# Substitutions in a minibinder for a limpet Bcl-2 family protein

Target sequence: MTFKVRLKPSDDELSNFVATAGETLEKHYPHVYSDVSRKMATTMSSPEVVKSAITTILEAIFRCDINWGKLLSLLAITSSFALECVLQGHAEYVDNLVECVVYFVSYNINEWLQVQGGWVGILLLIS

Starting binder: MSEEERKKQEESFSRLLRAVIKLYTDNPEESNSPEGKRRRFIRLLEIMREFMSEEETEEVFSELS

Folding the sequences together gives this model.
């Protein structure tokens, strides 16, 4: 089992939980981001540029330690990159983006996640 | 951990990440509205302030510039 979760939820339950967390974030905090989104849009010129940009950001975020807020940031930033890829007509970059982020989590975050009991800890942050 | 365990974790997380991405990409114009953009980045900034040092936050914003 990739995630050690106390309640043993299915993959669909985990996906629904994270989608609910995304909706909760959107409802409780006003968004301010036209300038930053435009700068991110200028980096969507190739799959390699997208992968380099997201990797650099994630390396900066996780340089010192790991916590659930930083993992929420990873999900939010990755989703923003994917959205920009689609808006620029480059939906085909999304697979490469996902592979890059999955690799990052696998080699940098997974041991911490196992100690925490899996992704269920995100529920505590949004409750 | 073994290579097999790591691959299982990758597959599970890949499904999770794609589900989160679909939340935004299934309706990209609504997600890209000024209000939607502001909600995502305000929440990102608040997470960064609560859970990251000022140095880490500055590094993230320098990479976005």
């Amino acid at each position: 089992m990739t995630f050690k979760v106390r309640l043993k939820p299915s993959d669909d339950e985990l996906s629904n939980f994270v989608a609910t967390a995304g909706e909760t974030l959107e409802k409780h905090y006003p968004h301010v981001y036209s300038d930053v989104s435009r700068k991110m849009a200028t980096t969507m010129s190739s799959p390699e540029v997208v992968k380099s940009a997201i990797t650099t950001i994630l390396e900066a975020i996780f340089r010192c330690d790991i916590n659930w807020g930083k993992l929420l940031s990873l999900l939010a930033i990755t989703s923003s990159f994917a959205l920009e890829c689609v808006l620029q007509g480059h939906a085909e970059y999304v697979d490469n983006l996902v592979e890059c982020v999955v690799y990052f989590v696998s080699y940098n975050i997974n041991e911490w996640l196992q100690v925490q009991g899996g992704w269920v800890g995100i529920l505590l942050l949004i409750s | 951990m073994s290579e097999e365990e790591r691959k299982k974790q990758e597959e599970s997380f890949s499904r999770l990440l794609r589900a989160v991405i679909k939340l935004y990409t299934d309706n990209p114009e609504e997600s890209n509205s000024p209000e939607g953009k502001r909600r995502r980045f305000i929440r990102l900034l608040e997470i960064m302030r609560e859970f990251m040092s000022e140095e880490e936050t500055e590094e993230v914003f320098s990479e976005l510039s």

The target is a Bcl-2 homology region 1-3 domain-containing protein from Lottia gigantea, and the site is largely helical and hydrophobic. The 65-residue binder starts with its first helix along target L75, V98, V102 and W119, and its second against target Y33, S73 and K70. Residues below are the binder's unless labelled as the target's.

All structures and effects come from comparing computer predictions, not from measurements. Each design is judged against the baseline, the best one so far.

## R39Q and R43M

Neither arginine, both in the second helix, has a stable target contact. Replacing them is predicted to be harmless. The binder shifts, but neither new side chain engages the target.

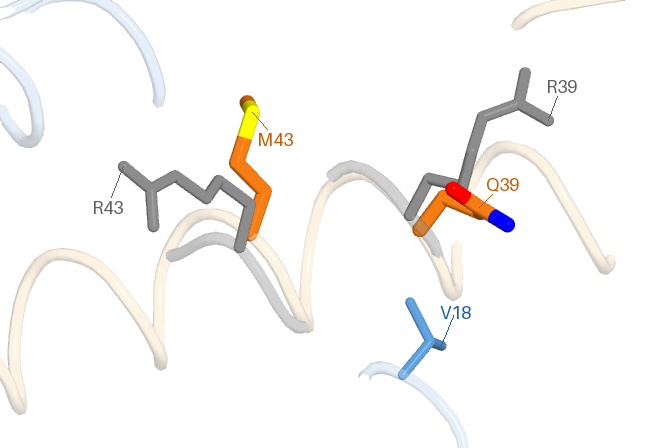
R39Q and R43M near target V18, with old side chains gray, new ones orange and target residues blue. The close-ups each come from a single predicted structure, whose polar contacts are dashed; some don't hold up in repeat predictions, and the text doesn't count them.

## K37E and R39M

K37, also in the second helix, is as unattached as R39. The prediction is neutral. The new residues find no partners either, which may explain why a charge reversal is tolerated.

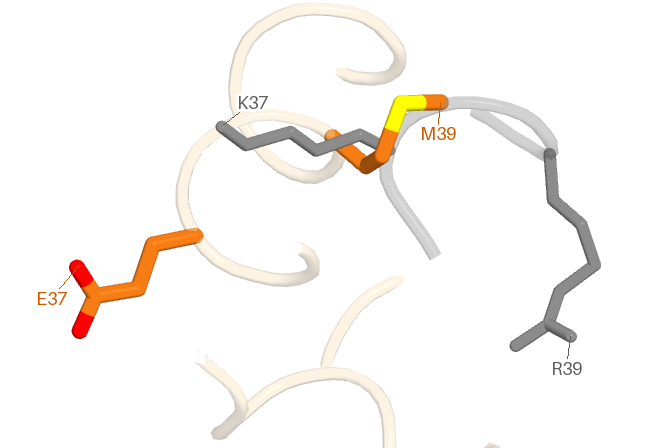
R39M and K37E, with no target residue close enough to draw.

## I21S and R38Y

I21 in the first helix rests on target S79 and A82, while R38 has no regular partner. This design is predicted to be harmful. Serine keeps only target S79, and tyrosine reaches target V18 and Y33 as the binder moves. Lost hydrophobic bulk at 21 may outweigh that gain, though neither substitution is tested alone.

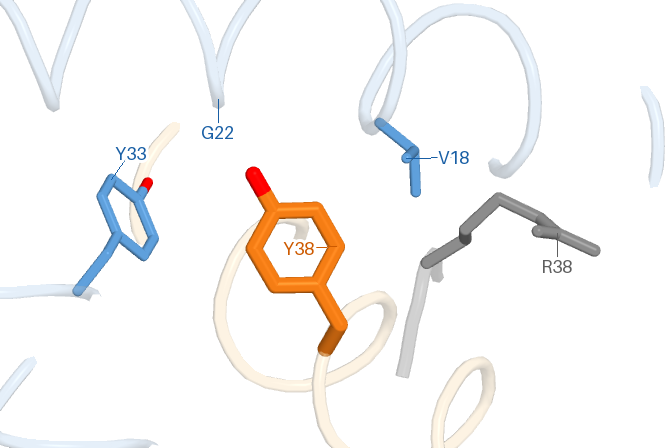
R38Y with target V18, G22 and Y33.

## F13V and R38N

F13 nestles among target L75, V102, V105 and W119, and R38 is free. The pair comes out as harmless in the prediction. Valine keeps all of these except target L75, apparently enough here, and asparagine adds no contact.

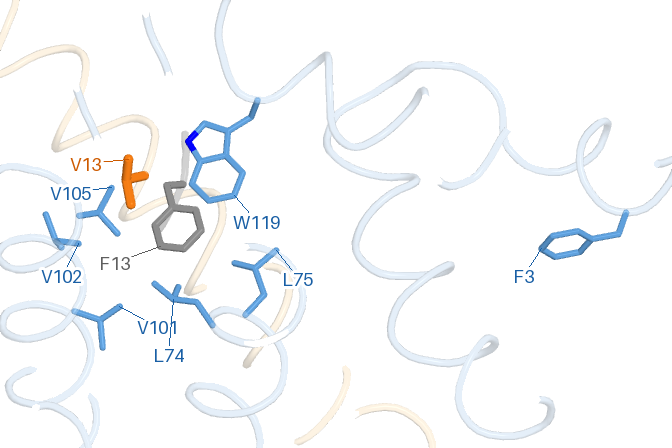
F13V with target L75, V102, V105 and W119.

## S12F and M52T

S12 in the first helix has no lasting contact, and M52 in the second leans on target K70. No real change is predicted. Phenylalanine meets target W119, but threonine disengages and Q9 loses its hydrogen bond to target N110, so gains and losses may cancel.

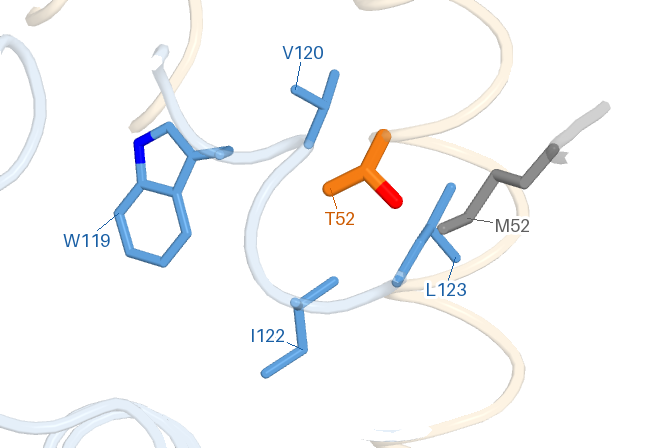
M52T with target W119, V120, I122 and L123.

## K37M and R40V

K37 is unpaired, whereas R40 hydrogen-bonds to target S80. These substitutions are predicted to be harmless. Valine cannot make that bond, and methionine only grazes target A76. Fresh packing of Y24 and F41 on target A76 may compensate.

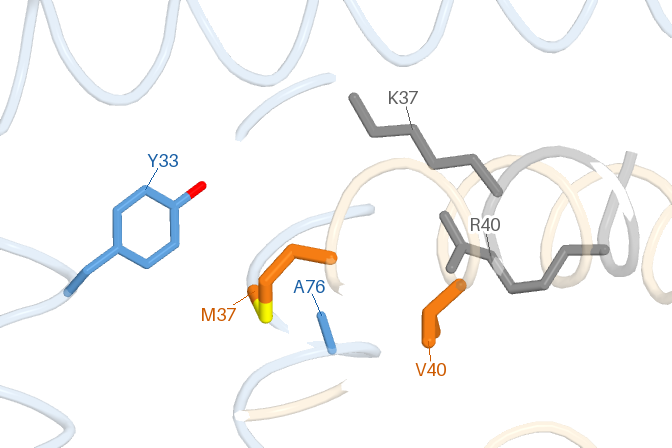
K37M and R40V with target Y33 and A76.

## R15K and L44V

R15 in the first helix holds nothing steadily, and L44 in the second sits on target S73 and I77. The modelled effect is neutral. Lysine brushes target D11, while valine settles on target A76 and I77, plausibly an even hydrophobic trade.

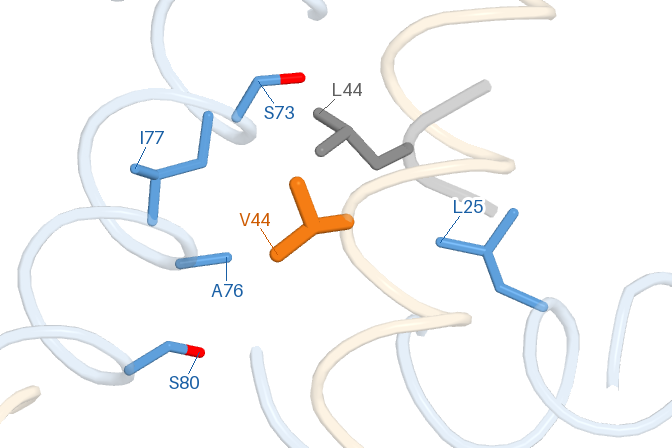
L44V with target S73, A76 and I77.

## R39K and F51I

R39 is free, while F51 lies against target G69 and L125 and makes a backbone hydrogen bond to target N67. The swap is predicted to be harmless. Neither replacement holds the target, suggesting that F51 contributes little in this arrangement.

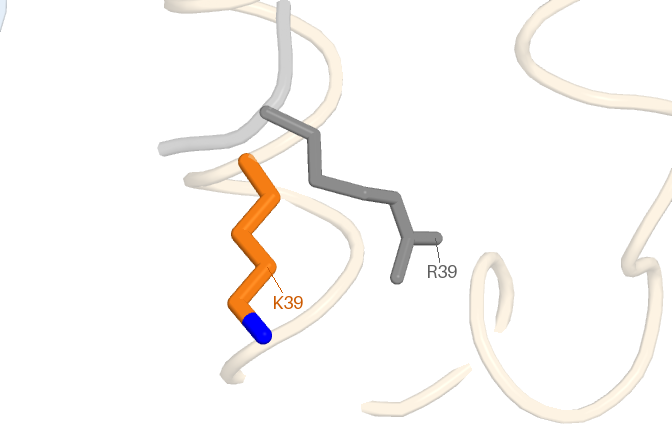
R39K, with no target residue within drawing range.

## S12I and K37T

Both original residues lack a consistent partner. The prediction stays level with the baseline. Isoleucine skims target W119 and threonine finds nothing, probably too little to matter.

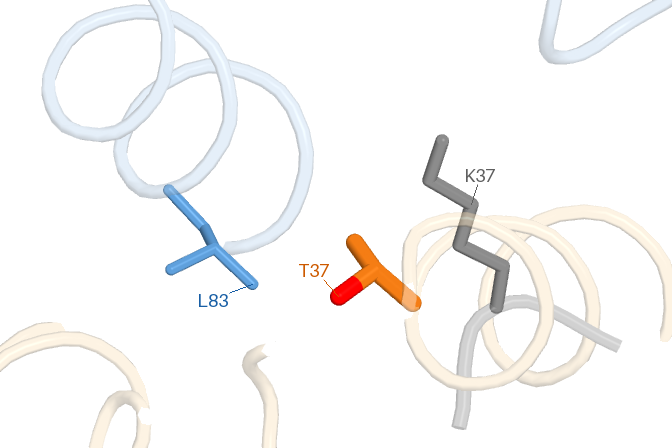
K37T with target L83.

## E46D and M48T

In the second helix, E46 has no firm contact and M48 just reaches target S73. Together the substitutions are predicted to be harmless. Aspartate grazes target V32, and threonine hydrogen-bonds to target S73. Such a bond may only repay the cost of displacing water.

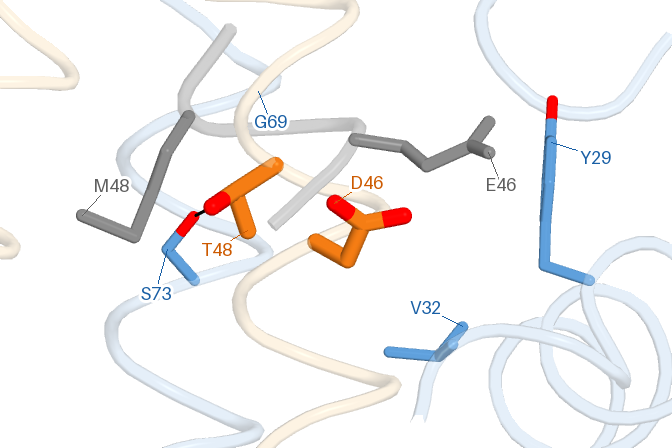
E46D and M48T with target Y29, V32, G69 and S73.

## R43E and M48V

R43 is unengaged, and M48 has only its light touch on target S73. This pair is predicted to be very helpful and becomes the baseline.

Glutamate makes no stable contact, and valine lightly touches target L72, L75 and W119. The binder also repositions, bringing L16 onto target L75, and F41 and L44 onto target A76. The gain probably comes from this reseating on hydrophobic surface. Methionine at 43 and threonine at 48 gave no such benefit, but the credit cannot be split between the present substitutions.

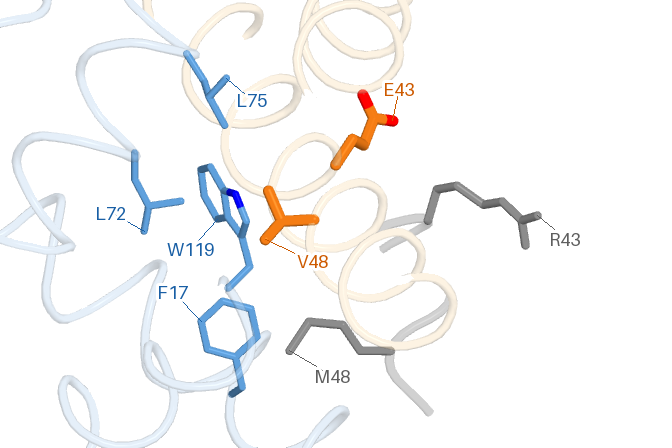
M48V and R43E with target F17, L72, L75 and W119.

## L44M and S53T

In the new baseline, L44 rests on target L75 and A76, and S53, further along the helix, has no steady partner. The design is predicted to be helpful and is carried forward. Methionine keeps both contacts and adds target L72, while threonine brushes target L14. A longer, flexible side chain may fill the patch better, although threonine could also contribute.

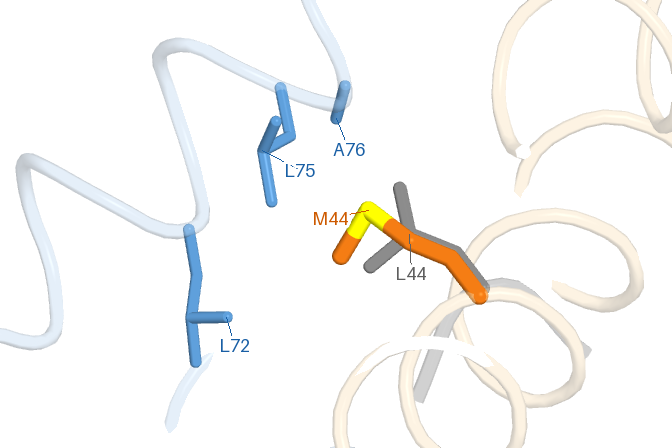
L44M with target L72, L75 and A76.

## E10R and M52K

E10 in the first helix contacts target V102 and hydrogen-bonds to target S106. M52 now lies on target W119, V120 and I122. Changing both is predicted to be harmless. Arginine loses the bond but packs along target V102, Y103 and S106, and lysine meets target V120 and L123. Their long aliphatic stems probably supply substitute packing.

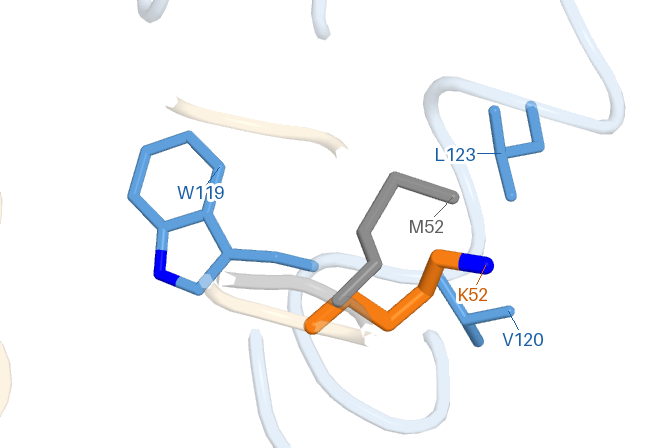
M52K with target W119, V120 and L123.

## F13I and L16A

These first-helix neighbours both touch target L75 and W119, and F13 also contacts target V102 and V105. The predicted effect is very harmful. Neither replacement reaches target L75, and alanine only skims target I122, L123 and I126. The binder shifts, and R38 loses the salt bridge it has formed with target E26.

Since F13V was tolerated, L16A or the combined loss of bulk is the likelier cause, though that comparison involves an earlier pose.

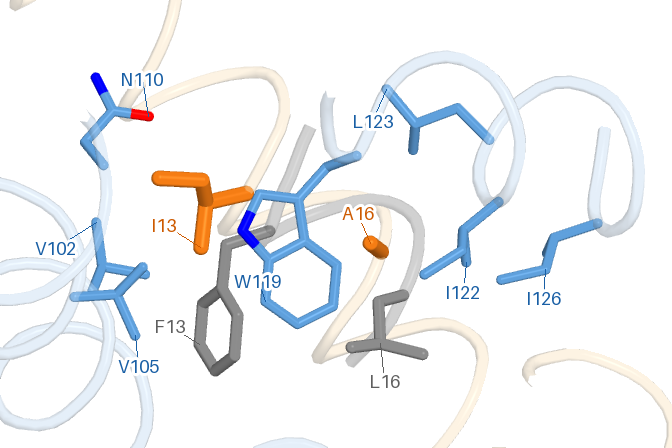
F13I and L16A with target V102, V105, W119, I122, L123 and I126.

## S14E and E56L

S14 in the first helix grazes target V98 and V102, and E56 in the second lies against target L7 and K8. The outcome is predicted to be neutral. Glutamate sits more fully on the same valines and leucine moves to target V120, seemingly an even exchange.

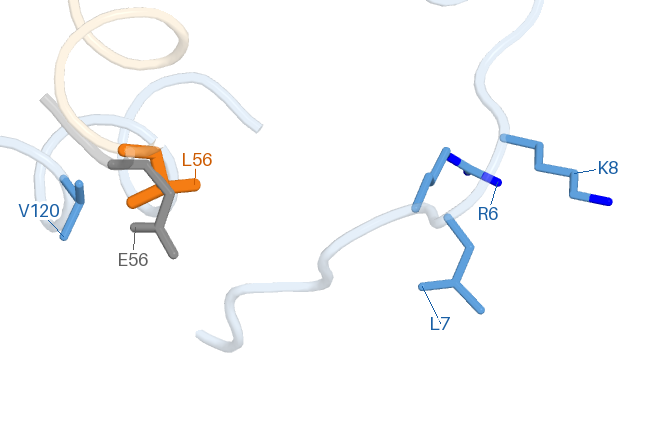
E56L with target R6, L7, K8 and V120.

## M44H and E59W

M44 covers target L72, L75 and A76, while E59, near the binder's end, has no stable contact. This design is predicted to be very harmful. Neither new residue engages the target, and the binder moves, parting L16 from target L75 and R38 from target E26. A polar ring probably suits this greasy patch poorly, where leucine and methionine both pack, but tryptophan may share the blame.

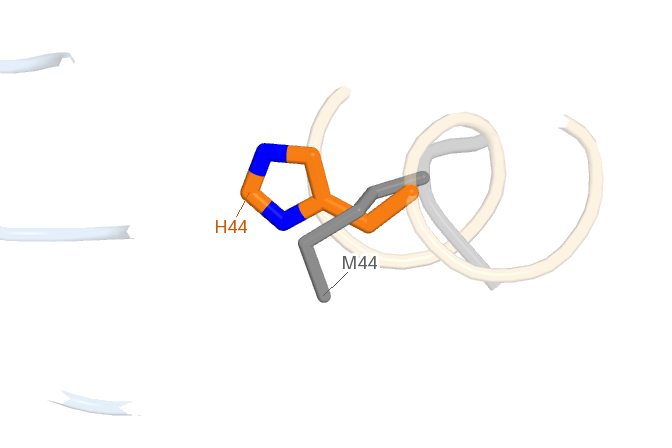
M44H, with no target residue near enough to show.

## E56L and E59D

E56 contacts target L7 and K8, and E59 is free. The prediction calls this pair harmless. Leucine again finds target V120 and aspartate stays unattached, suggesting that position 56 can use either surface.

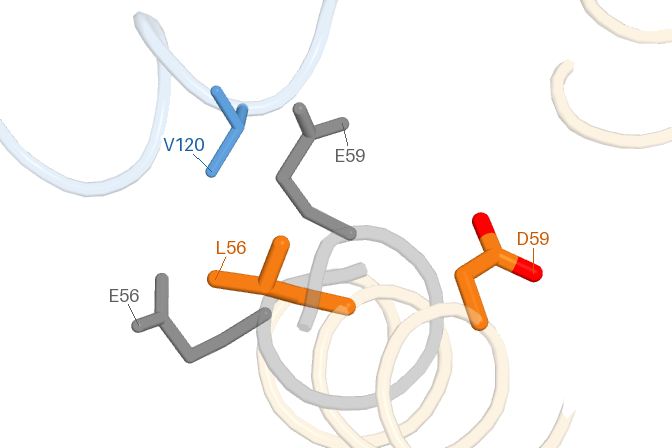
E56L and E59D with target V120.

## S31H and E55Y

S31, in the connecting loop, touches target L83. E55 in the second helix hydrogen-bonds to the backbone of target W119. The substitutions are predicted to be harmless. Histidine stays on target L83, while tyrosine loses the bond without replacing it, so that bond appears dispensable.

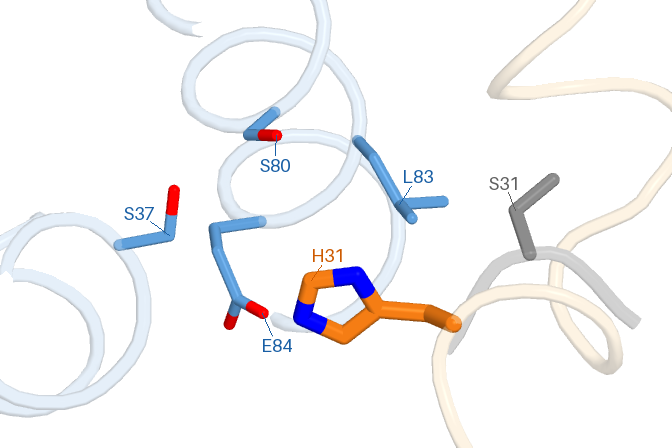
S31H with target S37, S80, L83 and E84.

## What this target wants from a binder

The best design combines R43E, M48V, L44M and S53T. It is predicted to be far better than the start, with a confidently modelled interface.

Final binder: MSEEERKKQEESFSRLLRAVIKLYTDNPEESNSPEGKRRRFIEMLEIVREFMTEEETEEVFSELS

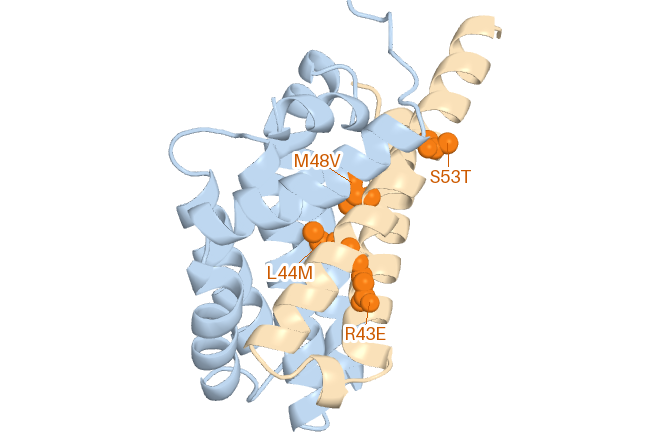
The final complex, with the target pale blue, the binder pale orange and side chains changed from the start as orange spheres.

The predictions favor hydrophobic side chains on both helices. On the first, F13 and L16 cover target L75 and W119, L17 meets target V98 and V101, and I21 sits on target S79, A82 and V94. On the second, F41, M44 and L45 gather around target L72. A flexible nonpolar residue suits position 44, and small, nonpolar V48 accompanied by E43 goes with the preferred pose.

Salt bridges join R18 to target D95, R38 to target E26 and R49 to target D11, though their individual worth is untested. Positions 10, 52, 55 and 56 tolerate quite different chemistry.

The predictions argue against shrinking 13 and 16 together, and against the designs with serine at 21 or histidine at 44. Because substitutions come in pairs, those single-position warnings remain inferences.